The starting design is a nanobody modelled against a largely helical surface of its target, a YlbF family regulator.

The target sequence: MNVYDEAHALARALKESPEYTTYLALKEKVSENDDLSASINDFQAKQFQLQAQQVLGGEMGSDMMEQIQNLYQILLKDPLAAQYLQAEFAFTRLVSDVYGILGEVIRLGPQE

The starting nanobody: QVQLVESGGGLVQAGGSLRLSCAASGSTSGFTTTGWYRQAPGKQRELVATIFGESNTNYADSVKGRFTISRDNAKNTVYLQMNSLKPEDTAVYYCRHLRQRFRIIFSYWGQGTQVTVSS

Residues are numbered sequentially along each chain, without an antibody numbering scheme. The structures and binding effects, however plausible, are all computed rather than measured.

The binder's CDR1 and CDR2 lie along one helix, with Phe31 against the target's Asn41, Gln44, Ala45 and Phe48, and Phe52 against its Gln49, Ala52 and Leu56. The binder's Tyr37 and Arg96 hydrogen-bond to the target backbone at Leu56 and Val55. CDR3 reaches further, placing Phe102 on the target's Tyr23 and Phe91 and Arg103 in a salt bridge with its Glu88. This is our first working design, and every mutation is made in the binder.

We begin with phenylalanine 31 to leucine, threonine 32 to serine and isoleucine 105 to methionine. Predicted binding is about the same. Leu31 keeps the target's Ala45 and Phe48 but gives up Asn41 and Gln44, while flexible Met105 in CDR3 adds its Phe48 and Ala52. Loss and gain may offset each other.

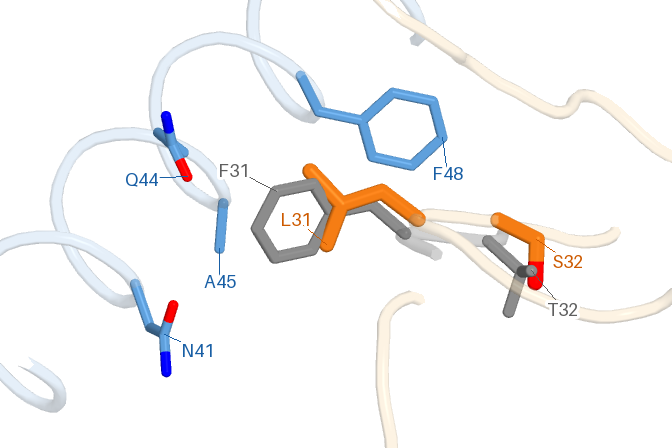
Phenylalanine 31 to leucine and threonine 32 to serine near the target's Ala45 and Phe48, with old side chains gray, new ones orange and target residues blue. Dashes in these pictures mark polar contacts in a single prediction; some don't hold up in repeat predictions, and the text doesn't count them.

The next candidate combines phenylalanine 31 to leucine, phenylalanine 102 to leucine and isoleucine 105 to leucine, and the score is essentially level. Both new CDR3 leucines spread further, Leu102 onto the target's Thr92 and Val95, Leu105 onto its Phe48, Ala52 and Val55. Leu31, however, makes no lasting contact, perhaps cancelling the benefit.

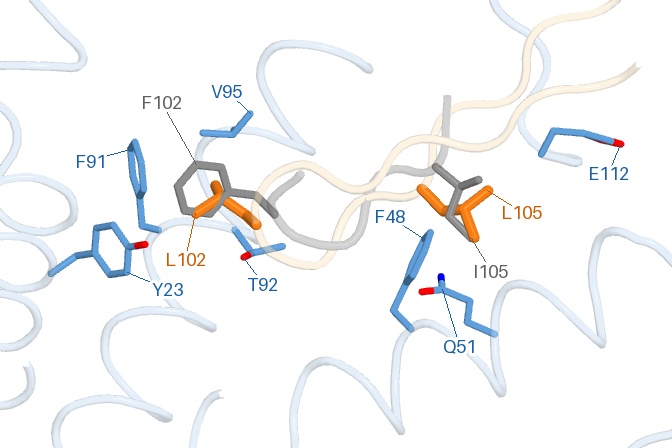
Phenylalanine 102 to leucine and isoleucine 105 to leucine, with the target's Tyr23, Phe48, Gln51 and Phe91.

Asparagine 58 to glutamine, arginine 103 to glutamine and isoleucine 105 to leucine together leave predicted binding much as it was. Neutral Gln103 cannot form the salt bridge to the target's Glu88, though it still rests on Thr92. Broader packing by the binder's Leu105 may compensate, while its Gln58 only grazes the surface.

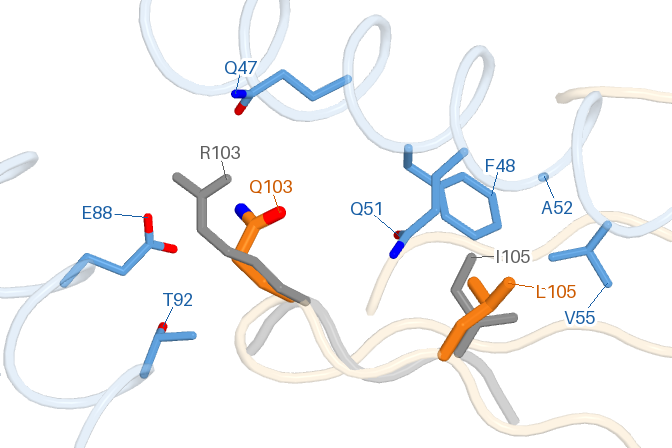
Arginine 103 to glutamine and isoleucine 105 to leucine, with the target's Phe48, Gln51, Glu88 and Thr92.

Now take phenylalanine 31 to glycine, threonine 32 to tyrosine and phenylalanine 52 to tyrosine. The computed effect is neutral. Glycine surrenders nearly all the packing at 31 and Tyr32 finds no steady partner, but Tyr52 adds the target's Gln53. The large ring at 31 seems dispensable, at least in this combination.

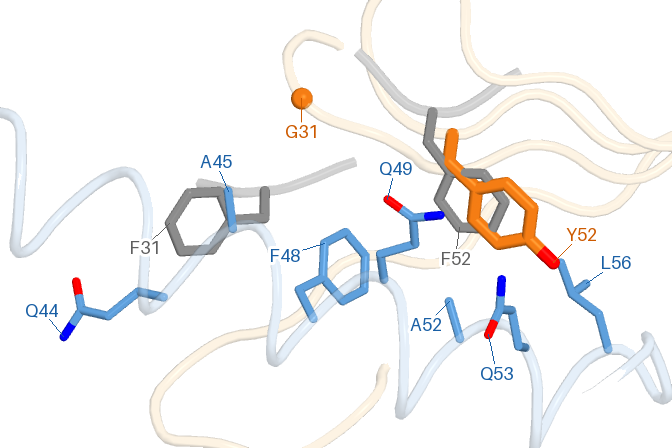
Phenylalanine 52 to tyrosine and phenylalanine 31 to glycine, with the target's Phe48, Gln49, Ala52 and Gln53.

With leucine 98 to phenylalanine and isoleucine 104 to leucine, predicted binding is weaker. In CDR3, Phe98 meets the same target residues as before, Ala52, Val55 and Leu56, and Leu104 gains contacts. Yet the binder's Phe31 comes away from the target's Gln44, Ala45 and Phe48. Possibly the bulkier ring at 98 disturbs how the neighboring loop sits.

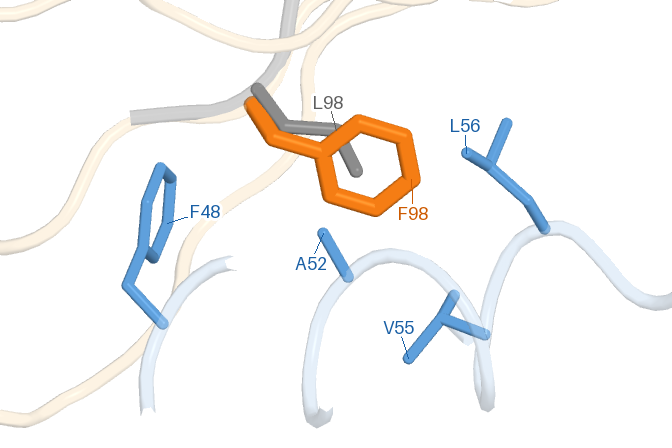
Leucine 98 to phenylalanine, with the target's Phe48, Ala52, Val55 and Leu56.

Phenylalanine 31 to lysine, arginine 103 to tyrosine and isoleucine 104 to valine are jointly predicted to impair binding. Lys31 covers less of the helix, Tyr103 drops the salt bridge, and the shorter Val104 no longer holds the target's Tyr99. An earlier candidate tolerated losing that bridge, so the losses probably add up here.

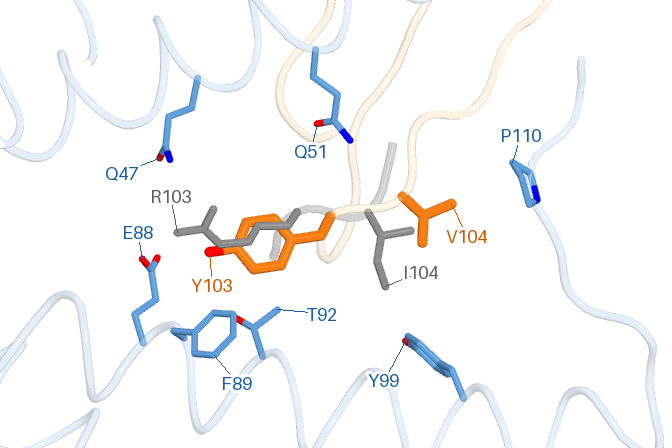
Arginine 103 to tyrosine and isoleucine 104 to valine, with the target's Glu88, Thr92 and Tyr99.

Next come phenylalanine 102 to serine and arginine 103 to glutamate, a candidate far inferior by the score. Small, polar Ser102 abandons the target's aromatic Tyr23 and Phe91. Glu103 puts a negative charge where arginine paired with the target's Glu88, so repulsion may compound the lost packing.

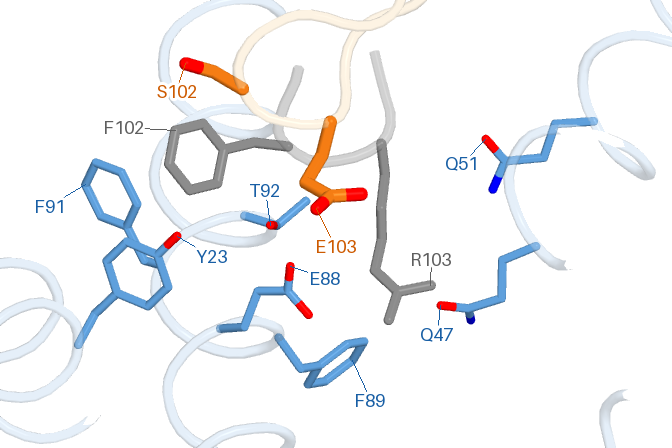
Arginine 103 to glutamate and phenylalanine 102 to serine, with the target's Tyr23, Glu88 and Phe91.

For threonine 50 to leucine with arginine 103 to threonine, predicted binding is much weaker. The binder's Thr50 in CDR2 had rested on the target's Leu56, and Arg103 had supplied the salt bridge. The model finds no reliable placement for this candidate, so we cannot read new contacts or apportion the loss.

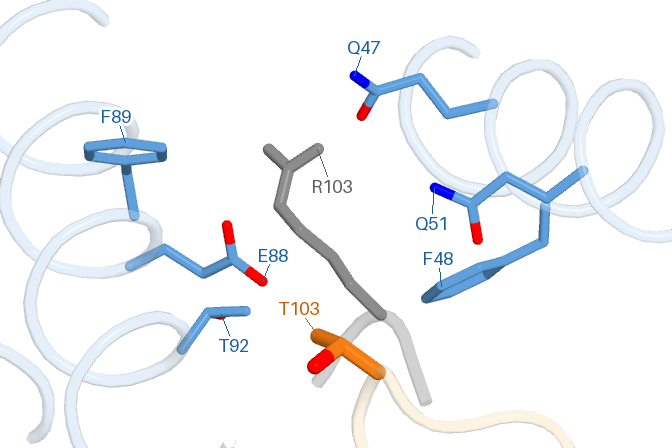
Arginine 103 to threonine, with the target's Glu88 and Thr92.

Pairing phenylalanine 31 to valine with asparagine 56 to tyrosine is computed to be unfavorable. Val31 loses hold of the helix, and in CDR2, Tyr56 replaces a hydrogen bond to the target's Gln49 with simple packing. Since glycine was tolerated at 31, suspicion leans toward the tyrosine, although nothing isolates it.

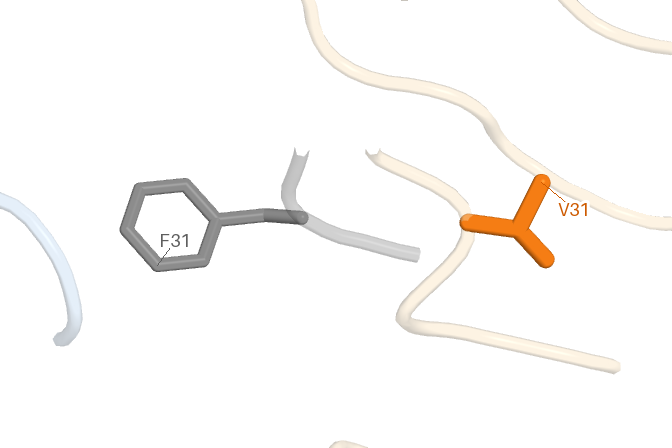
Phenylalanine 31 to valine, with the old binder laid onto the new pose and no target residue close enough to draw.

Threonine 33 to alanine, isoleucine 105 to leucine and serine 107 to aspartate are predicted to strengthen binding, and this candidate becomes the working design. Ala33 retains the target's Phe48, Leu105 extends from its Gln51 to Phe48 and Val55, and Asp107 just brushes its Val55. The binder's Arg96 also settles against the target's Leu56. Better hydrophobic coverage is a plausible cause, but Leu105 has appeared before without a net gain, so we credit the combination.

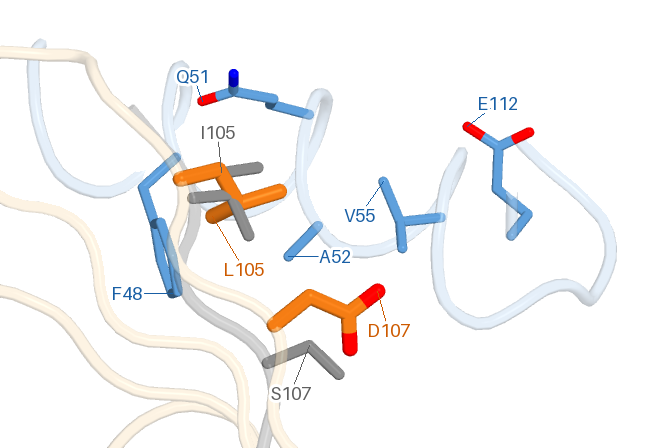
Isoleucine 105 to leucine and serine 107 to aspartate, with the target's Phe48, Gln51 and Val55.

On that background, glycine 35 to tyrosine and asparagine 56 to tyrosine are predicted to weaken binding greatly. Tyr35 in CDR1 hydrogen-bonds to the backbone of the target's Ala52 and lies on its Leu56, while Tyr56 hardly engages. Meanwhile the binder's framework Tyr37 loses its hydrogen bond and packing at Leu56, and its Leu47 leaves the target's Gly57. The ring at 35 seems to displace more than it provides.

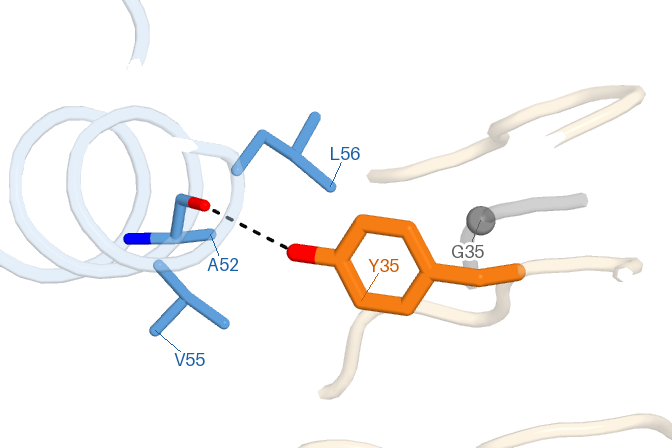
Glycine 35 to tyrosine, with the target's Ala52, Val55 and Leu56.

We return to phenylalanine 31 to leucine and phenylalanine 102 to leucine. Predicted binding is stronger, and both mutations join the working design. Leu102 keeps the target's Tyr23 and Phe91 and adds Thr92 and Val95, and the binder's Arg103 gains a backbone hydrogen bond to Thr92, though its Gln100 loses a bond to the target's Gln51. A branched side chain may fit this patch better than a flat ring. This pair was part of a neutral candidate earlier, but here Leu31 stays on the target's Ala45 and Phe48, which may explain the difference.

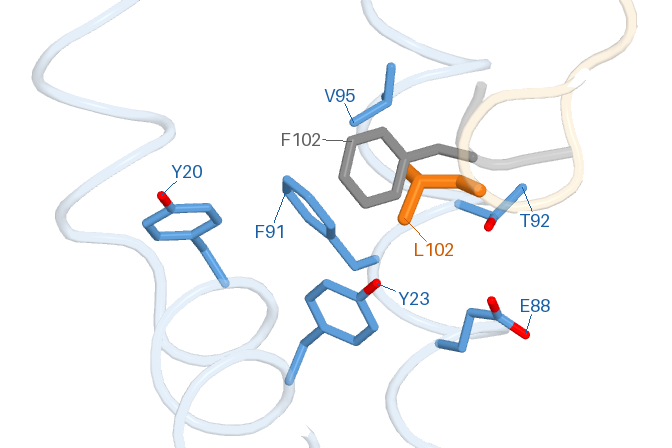
Phenylalanine 102 to leucine, with the target's Tyr23, Phe91, Thr92 and Val95.

Leucine 31 to isoleucine with phenylalanine 106 to tryptophan gives a candidate that is inferior by the score. Ile31 adds the target's Gln44, and Trp106 in CDR3 sits on its Tyr99 just as phenylalanine did. The binder's Ile104, however, loses that tyrosine, perhaps crowded out by the larger ring.

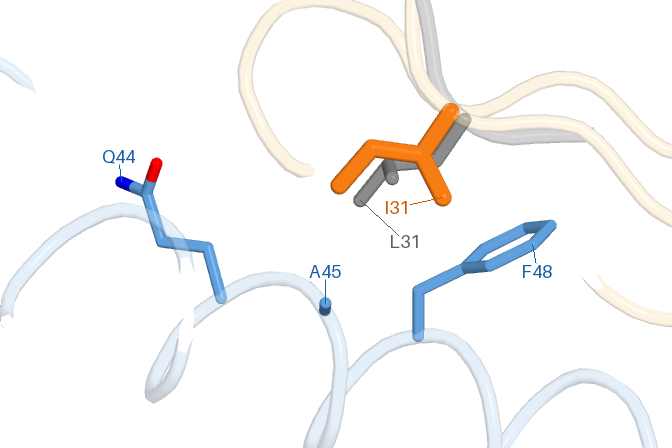
Leucine 31 to isoleucine, with the target's Gln44, Ala45 and Phe48.

Consider threonine 32 to lysine, phenylalanine 52 to glutamate and leucine 105 to alanine. Predicted binding is weaker. Charged Glu52 touches the target's Phe48 and Gln49 but leaves Ala52, Gln53 and Leu56. Ala105 no longer reaches the target's Phe48, and Lys32 remains peripheral. Thinner nonpolar cover along this helix is the likely cost.

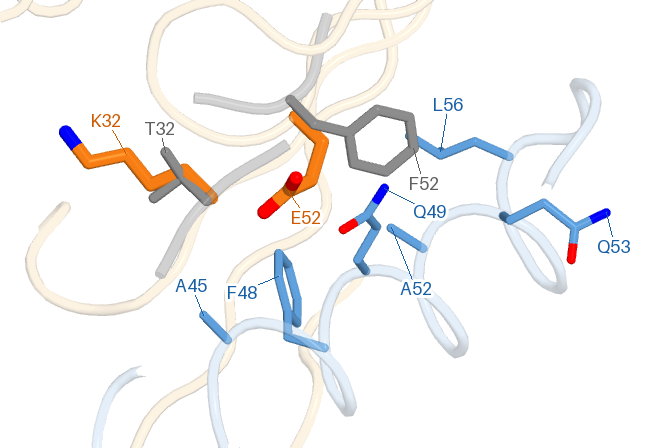
Phenylalanine 52 to glutamate and threonine 32 to lysine, with the target's Phe48, Gln49, Ala52 and Leu56.

Arginine 96 to lysine, leucine 102 to arginine and leucine 105 to glycine are computed to be highly unfavorable. Lys96 keeps the charge but loses the hydrogen bond to the backbone of the target's Val55. Neither Arg102 nor Gly105 holds a steady contact, and the whole binder shifts. With several footholds removed at once, we cannot single one out.

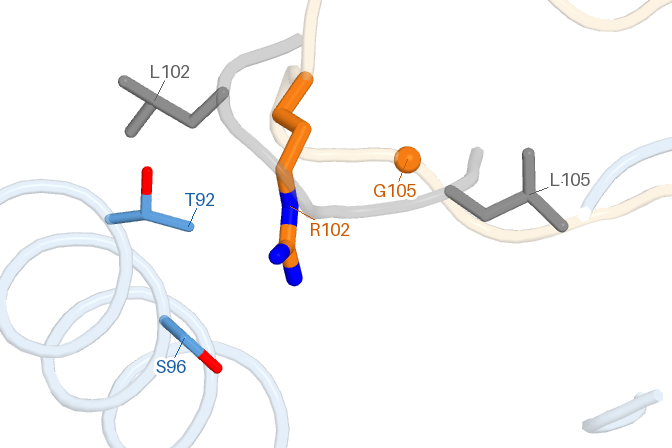
Leucine 102 to arginine and leucine 105 to glycine, with the target's Thr92 and Ser96 and the old binder laid onto the new pose.

Phenylalanine 52 to isoleucine and arginine 99 to glutamine are predicted to improve binding, so we carry both forward. Ile52 trades the target's Leu56 for Phe48 and, unlike glutamate, retains Ala52 and Gln53. The binder's Tyr37 loses its packing on the target's Leu56, and position 99 in CDR3 has no steady contact before or after. The isoleucine may suit the helix better, but the contacts do not fully explain the gain.

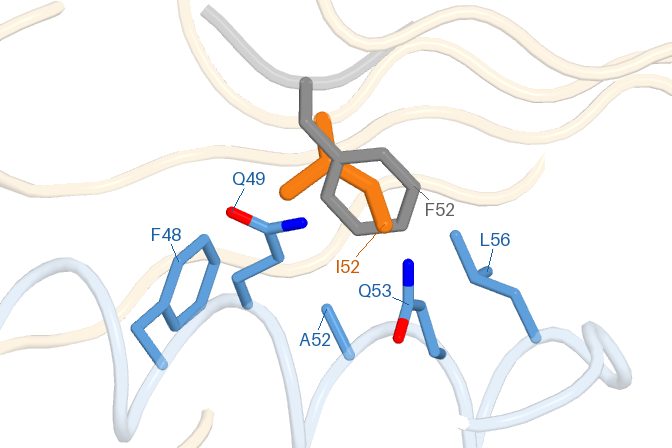
Phenylalanine 52 to isoleucine, with the target's Phe48, Gln49, Ala52, Gln53 and Leu56.

With asparagine 56 to tyrosine and leucine 102 to threonine, the candidate is predicted to bind more weakly. Tyr56 leans on the target's Gln49. Thr102 makes a backbone hydrogen bond to the target's Thr92 but gives up the packing on its Tyr23, Phe91, Thr92 and Val95. As with serine, a small polar residue seems a poor match for this patch.

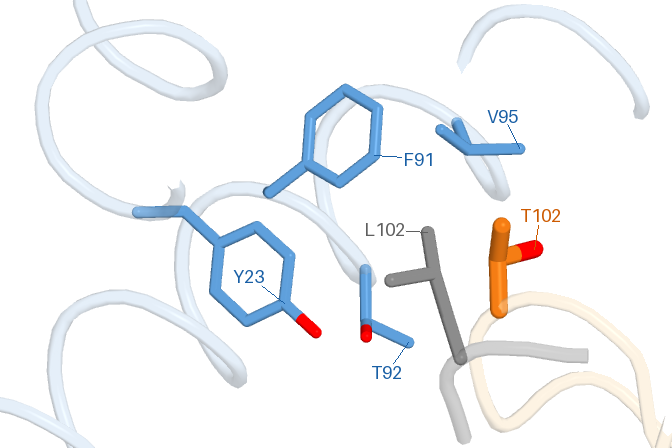
Leucine 102 to threonine, with the target's Tyr23, Phe91, Thr92 and Val95.

The best design overall therefore carries Leu31, Ala33, Ile52, Gln99, Leu102, Leu105 and Asp107. Its predicted binding is far stronger than that of the starting design, and its interface is modelled with confidence.

The final sequence: QVQLVESGGGLVQAGGSLRLSCAASGSTSGLTATGWYRQAPGKQRELVATIIGESNTNYADSVKGRFTISRDNAKNTVYLQMNSLKPEDTAVYYCRHLQQRLRILFDYWGQGTQVTVSS

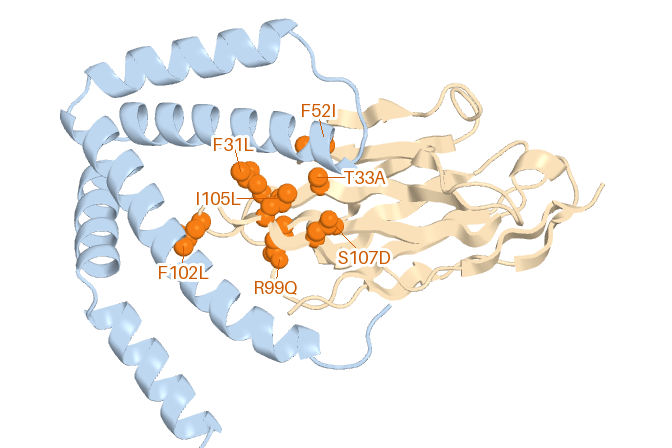
The whole final complex, with the target pale blue, the binder pale orange and side chains that differ from the start as orange spheres.

So what does this target want? The predictions favor moderately sized nonpolar side chains on two patches. Around the target's Phe48, Ala52 and Leu56, that means the binder's Leu31, Ala33, Ile52, Leu98 and Leu105. On the target's Tyr23, Phe91, Val95 and Tyr99, it means the binder's Leu102, Ile104 and Phe106. They also favor keeping the binder's Tyr37 and Arg96 for hydrogen bonds to the target backbone, and its Arg103 for the target's Glu88, although glutamine at 103 was tolerated in one combination.

In the binder, they argue against extra bulk at 35, 50, 98 and 106, tyrosine at 56, a polar or charged residue at 102, a negative charge at 52 or 103, and a very small residue at 105. Because the mutations always came in groups, each of these preferences remains an inference.